The target is the probable transcription termination protein NusA, or possibly one domain of it.

Target sequence: MSSGIKFTSHEMRYIALFESITGATVKDCIVNDDSGRIIFVVKEGNIGMAIGRRGKNIHLLEKMTGKKHEVIEHSENPAQFIKNALKPARVNEIRITERPDGKTIAVVSVNPKDKGVAIGKNGRNAERIRFLAKRYFQIQNVSIM

Starting minibinder: RRRRRDDDDEDARILYAMAQFLGMPPADAEELIALYRNADDDDAFRETLDYLFRYRERMAARA

The two are predicted to dock like this:
Amino acid sequence: MSSGIKFTSHEMRYIALFESITGATVKDCIVNDDSGRIIFVVKEGNIGMAIGRRGKNIHLLEKMTGKKHEVIEHSENPAQFIKNALKPARVNEIRITERPDGKTIAVVSVNPKDKGVAIGKNGRNAERIRFLAKRYFQIQNVSIM
Amino acid sequence: RRRRRDDDDEDARILYAMAQFLGMPPADAEELIALYRNADDDDAFRETLDYLFRYRERMAARA
């Protein structure tokens, strides 16, 4: 995970509950009080533990906190991370390239039937992925095709 | 026989974490967990969980 991530007491409260219920290790926690959503980035290999059978852990967490829980599996590989963040959309290809100005971008090809899922309602999932890719890997833009 | 005790320890940890999340004083949370462990019935976890959800509602209503 990128260095310099610091958690406030606000985030630590949600992290403590999440780790206790799921057993998973949290790498990052982003709370959006305006939308009532929390993004958890969990240690590689911990995604199944975090969600639980049929999503039971997430359902319990959402009921107790009143907030939607979005869980993404961490990866040190940028392409793999973006693929993880796009689940359950089926990814055909991810190309990470450097533009002439030196900035890095990602172009993602998804199964056409899954494009709606990949982008999300009102583009929300695409925006989330762009935010996280920039935050962890300094990827300036993610284009989902 | 021994399998249930392992599950009870994990369940107790979960219940305690919820009590902490709700701001329950540590002494009250510890007492709640002691009551849970001593209940020794199949419904103890569900009943304790129901109590915590009602506690959540009471605290929200008082705010």

Every structure and every verdict on binding here comes from prediction, not measurement.

Phe21→Met scores far below the starting design, which remains the incumbent. The binder's Phe21, on helix 1, lies against target Arg13, Tyr14, Leu17, Met64 and Thr65, and its backbone hydrogen-bonds to that arginine. With methionine, no reliable binding arrangement emerges. Greasiness alone seems insufficient: a flexible chain probably cannot replace a broad, rigid ring.

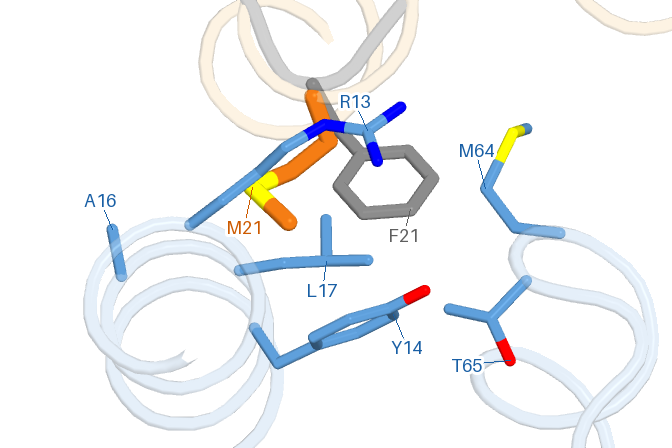
Phe21→Met overlaid on the earlier pose, with the old side chain gray, the new one orange, and target residues including Arg13, Tyr14, Leu17 and Met64 blue. The close-ups each come from a single predicted structure, whose polar contacts are dashed; the text goes by what most predictions agree on, which may be fewer bonds.

The triple mutant Leu22→Ile/Phe53→Tyr/Arg56→Phe falls far below the incumbent. All three original side chains meet target Met64, Leu22 from helix 1 and the others from helix 3. Phe53 also touches target Lys63, while Arg56 hydrogen-bonds to the Met64 backbone. The mutant has no dependable pose, and the blame cannot be divided from this result.

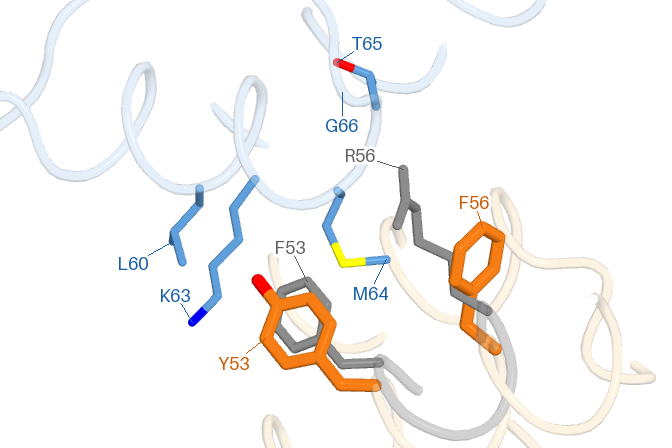
Phe53→Tyr and Arg56→Phe beside target Leu60, Lys63 and Met64.

Ala17→His/Leu49→Gly scores below the incumbent. Ala17, on helix 1, only grazes target Leu17 and Ser20, while Leu49, on helix 3, rests against target Leu60. Histidine may crowd the first site, and glycine removes the side chain at the second. Either could explain why the model cannot place this binder with confidence.

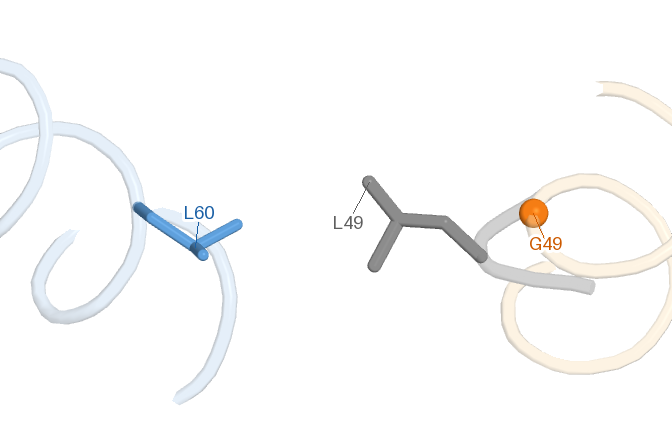
Leu49→Gly overlaid on the earlier pose, near target Leu60.

Ala17→Gly scores above the incumbent and replaces it. Glycine brushes target Leu17 and Ser20 just as alanine did, so the contacts do not explain the gain. Losing a methyl group may let the helices settle closer together.

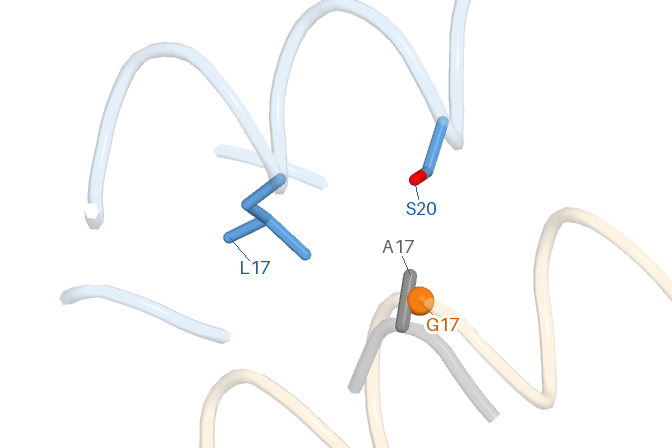
Ala17→Gly opposite target Leu17 and Ser20.

Leu49→Asn lands far below the incumbent. Leucine offers target Leu60 a hydrocarbon partner, whereas asparagine brings a polar amide that is costly to bury without hydrogen bonds. No trustworthy pose remains, suggesting that this small hydrophobic contact matters.

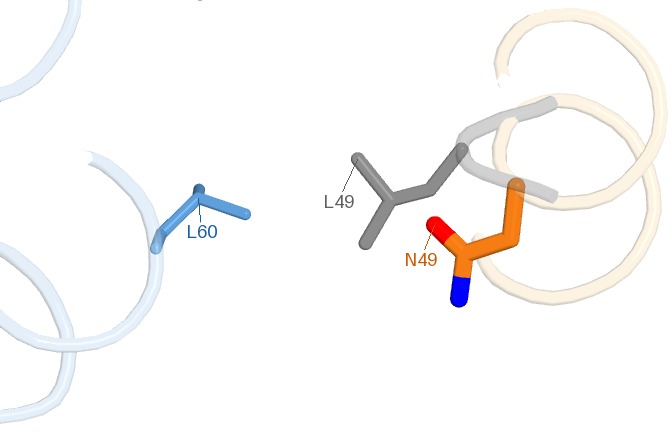
Leu49→Asn overlaid on the earlier pose, facing target Leu60.

Met18→Ile/Phe53→Lys also scores far below the incumbent. The binder's Met18 reaches from helix 1 to target Ile21, Leu60 and Met64, and its Phe53 now covers target Leu60, Lys63 and Met64. Isoleucine shortens the reach, and lysine puts a positive charge near the target's own lysine. Either may contribute to the loss of a well-defined complex.

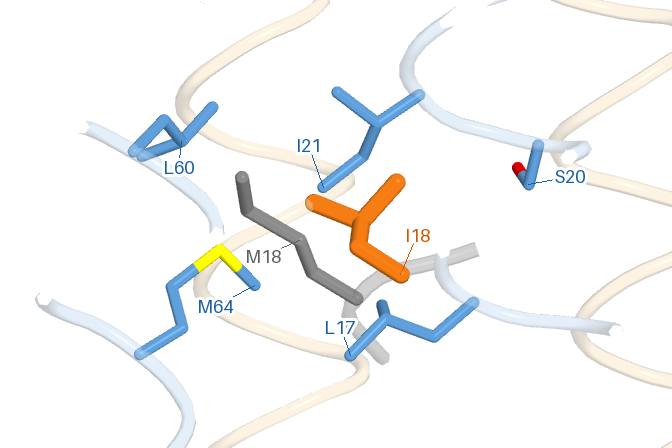
Met18→Ile among target Leu17, Ile21, Leu60 and Met64.

With Gln20→Glu/Leu49→Val/Arg56→Met, the score drops far below the incumbent's. Gln20 has no lasting contact with the target. Valine may be too short to reach target Leu60, and methionine cannot make the side-chain hydrogen bond that Arg56 here donates to the backbone of target Lys63. The mutant's placement is uncertain, as is each substitution's share.

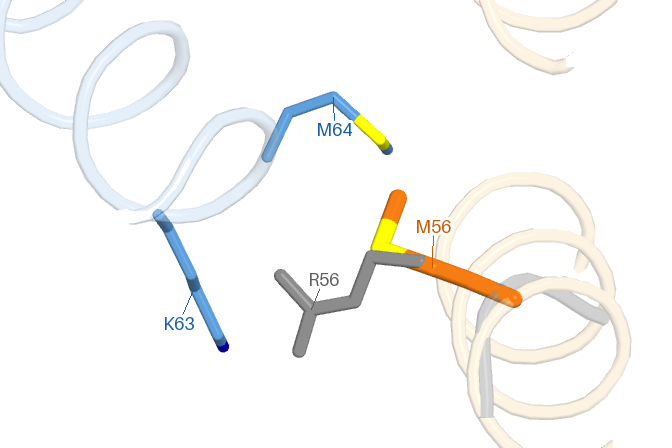
Arg56→Met overlaid on the earlier pose, by target Lys63 and Met64.

Asp6→Pro/Ile14→Arg/Asn38→Arg scores above the incumbent, and all three substitutions are carried forward. Binder positions 6, in a loop, and 38, on helix 2, make no persistent target contact before or after. On helix 1, Arg14 keeps isoleucine's packing against target Ile21 and adds a hydrogen bond to its backbone. The binder's Met18 also gains a contact with target Leu17. Arginine's nonpolar stem and polar tip make it a plausible contributor, though its effect is not isolated.

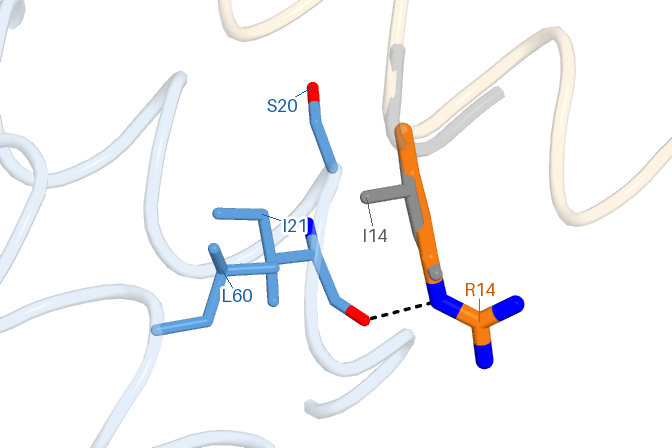
Ile14→Arg near target Ser20, Ile21 and Leu60.

Phe53→His scores far below the new incumbent. Histidine holds on to target Lys63 but loses Leu60 and Met64, and the binder's Met18 parts from target Leu17. A smaller, more polar ring apparently covers this hydrophobic patch poorly, with effects that extend to the other helix.

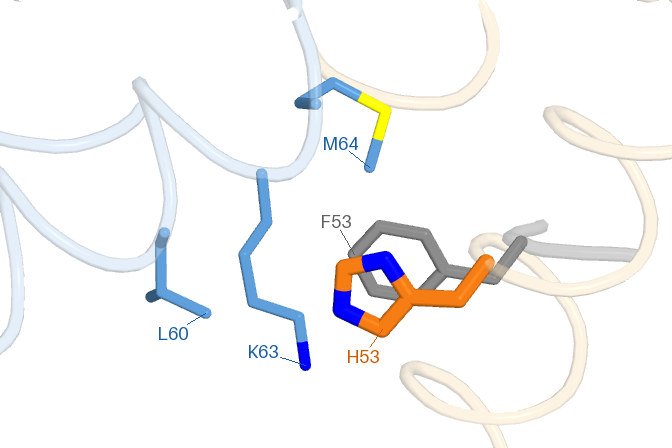
Phe53→His beside target Leu60, Lys63 and Met64.

Met18→Ile/Phe21→Asn comes in far below the incumbent, without a credible pose. Together the original residues cover much of the target's nonpolar surface, and both touch its Leu17 and Met64. Asparagine offers little for such packing, but with two substitutions present, the cost of isoleucine stays unknown.

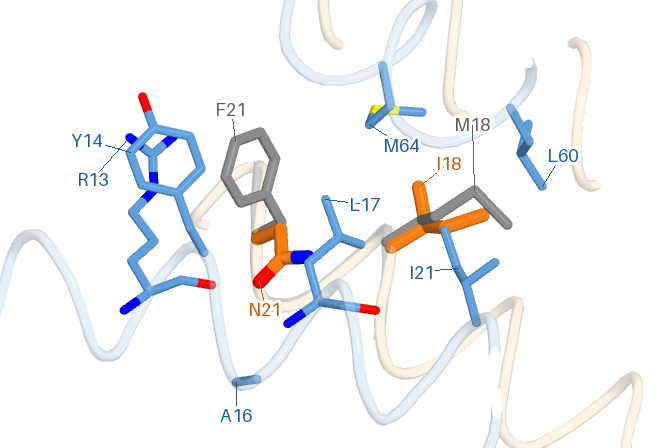
Phe21→Asn and Met18→Ile overlaid on the earlier pose, with target Tyr14, Leu17, Ile21 and Met64.

Arg13→Glu, on the binder's helix 1, scores below the incumbent. Arginine hydrogen-bonds to the backbone of target Ser20, whereas glutamate makes only glancing contact. That serine lies near the end of a helix, where exposed carbonyl oxygens welcome donors. A carboxylate has no hydrogen to donate, which likely explains the decline.

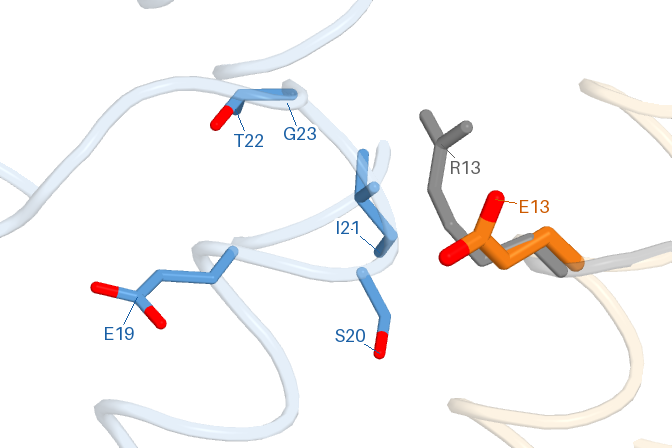
Arg13→Glu near target Glu19, Ser20 and Ile21.

Leu49→Lys likewise scores below the incumbent. Lysine scarcely reaches target Leu60, and the binder's Met18 loses target Leu17. The lysine's carbon stem may stand in partly for leucine, as asparagine's short chain cannot, but its charged tip prefers water.

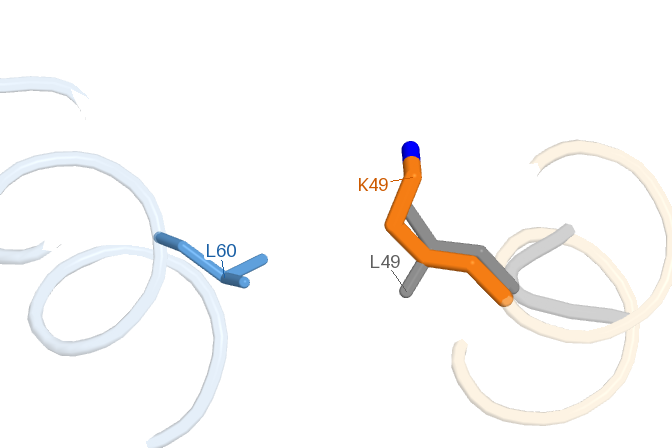
Leu49→Lys facing target Leu60.

Arg13→Tyr/Phe21→Leu sits far below the incumbent and yields no convincing complex. The binder gives up both the arginine that bonds to target Ser20 and the ring that spans target Tyr14, Leu17 and Met64. Each position has already proved sensitive alone, so both may contribute.

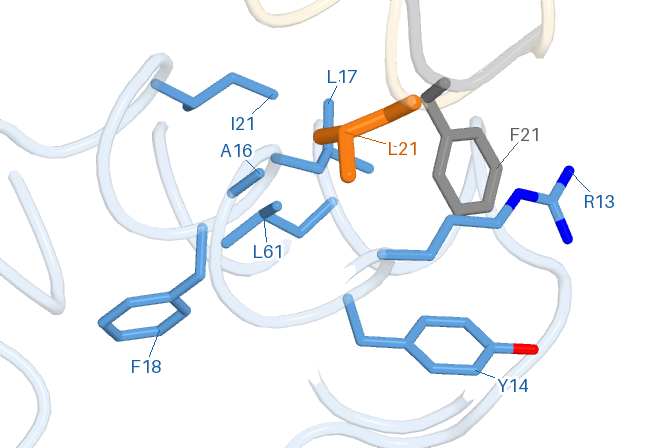
Phe21→Leu overlaid on the earlier pose, near target Arg13, Tyr14 and Leu17.

Asp8→Glu/Gln20→Asn scores above the incumbent and takes its place. Both positions lie on helix 1, and neither engages the target consistently in either form. The contacts leave this gain unexplained.

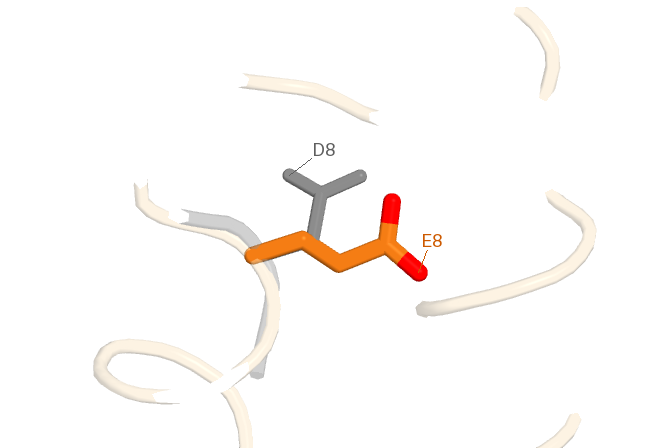
Asp8→Glu, with no target residue close enough to draw.

Arg14→Ile/Arg56→Gln falls far below the incumbent. Isoleucine still touches target Ile21 but loses the hydrogen bond. Gln56 bonds to the backbone of target Met64, where the incumbent's Arg56 simply packs against that residue. Meanwhile, binder Met18 loses target Leu17 and Ile21, and binder Leu49 loses target Leu60. A new hydrogen bond evidently need not compensate for looser packing, whichever substitution causes it.

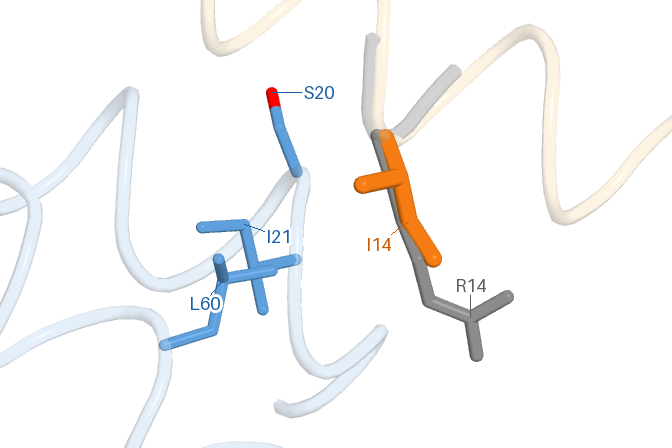
Arg14→Ile near target Ser20, Ile21 and Leu60.

Phe21→Leu/Phe53→Asn/Arg56→Leu scores far below the incumbent. All three replaced residues contact target Met64, and the mutant has no secure pose. Removing both rings probably strips too much cover from the hydrophobic surface, although the individual effects cannot be separated.

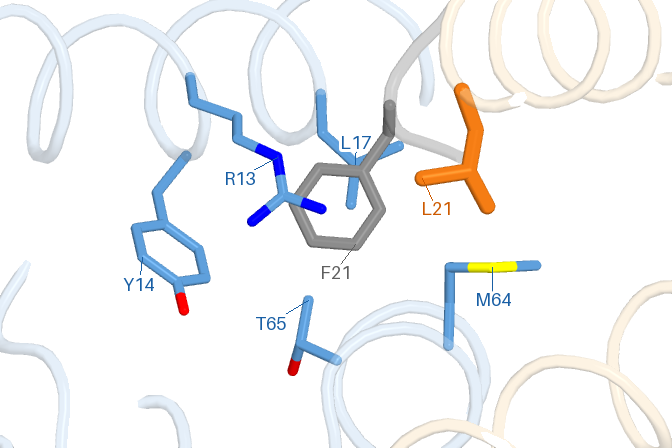
Phe21→Leu overlaid on the earlier pose, among target Arg13, Tyr14, Leu17, Met64 and Thr65.

On its own, Leu22→Ile scores below the incumbent. Leucine sits against target Met64, while isoleucine only skims it. The two are isomers, so shape is the likely cause: branching nearer the backbone leaves less bulk where the target's methionine lies.

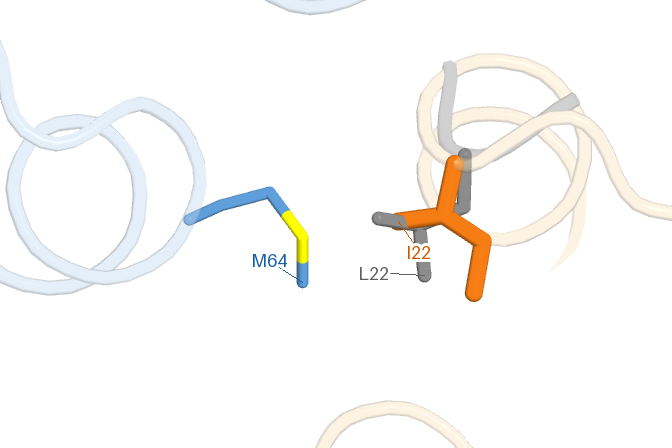
Leu22→Ile next to target Met64.

Arg56→Phe puts the score far below the incumbent's. The ring finds no stable contact where arginine lay against target Met64. Binder Leu49 and Phe53 both lose target Leu60, and binder Met18 loses target Leu17. A rigid ring seems a poor substitute for a long, flexible, polar-tipped chain at this edge.

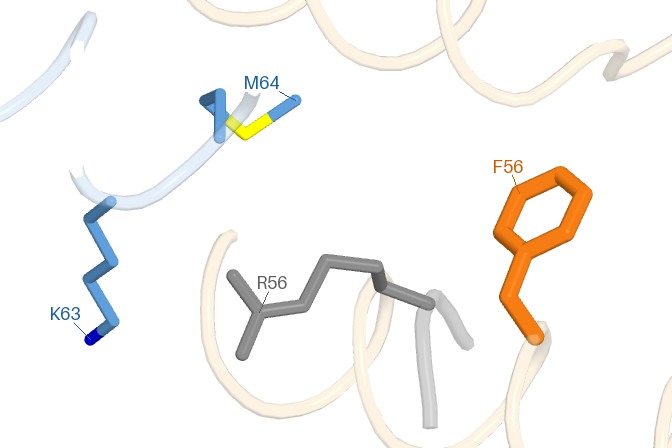
Arg56→Phe near target Lys63 and Met64.

The best design combines Asp6→Pro, Asp8→Glu, Ile14→Arg, Ala17→Gly, Gln20→Asn and Asn38→Arg. It scores far above the start, and its interface is predicted with confidence.

Final sequence: RRRRRPDEDEDARRLYGMANFLGMPPADAEELIALYRRADDDDAFRETLDYLFRYRERMAARA

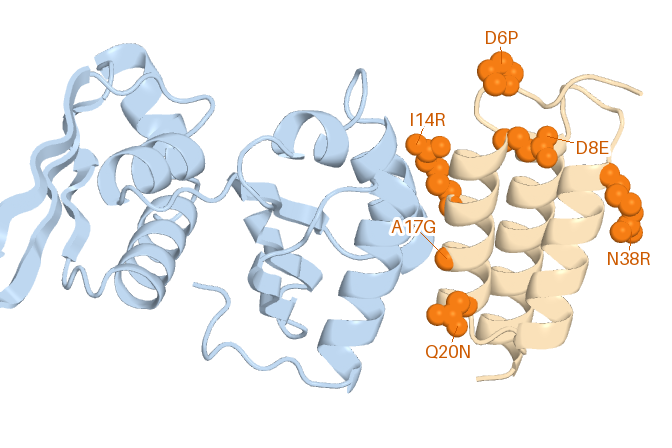
The final complex, with the target pale blue, the binder pale orange, and side chains that differ from the start as orange spheres.

The predictions favor a binder that covers the target's Leu17, Ile21, Leu60 and Met64 with well-fitted hydrophobic side chains from helices 1 and 3. In the binder, that means phenylalanine at 21 and 53, leucine at 22 and 49, and probably methionine at 18, which is never varied alone. Around this core, the predictions favor arginines at binder positions 13 and 14, bonding to the backbone of target Ser20 and Ile21, and another at 56, lying against target Met64. Binder position 17 does best with glycine. The changes to avoid are polar residues in the hydrophobic core, smaller replacements for either phenylalanine, isoleucine at 22, glutamate at 13 and phenylalanine at 56.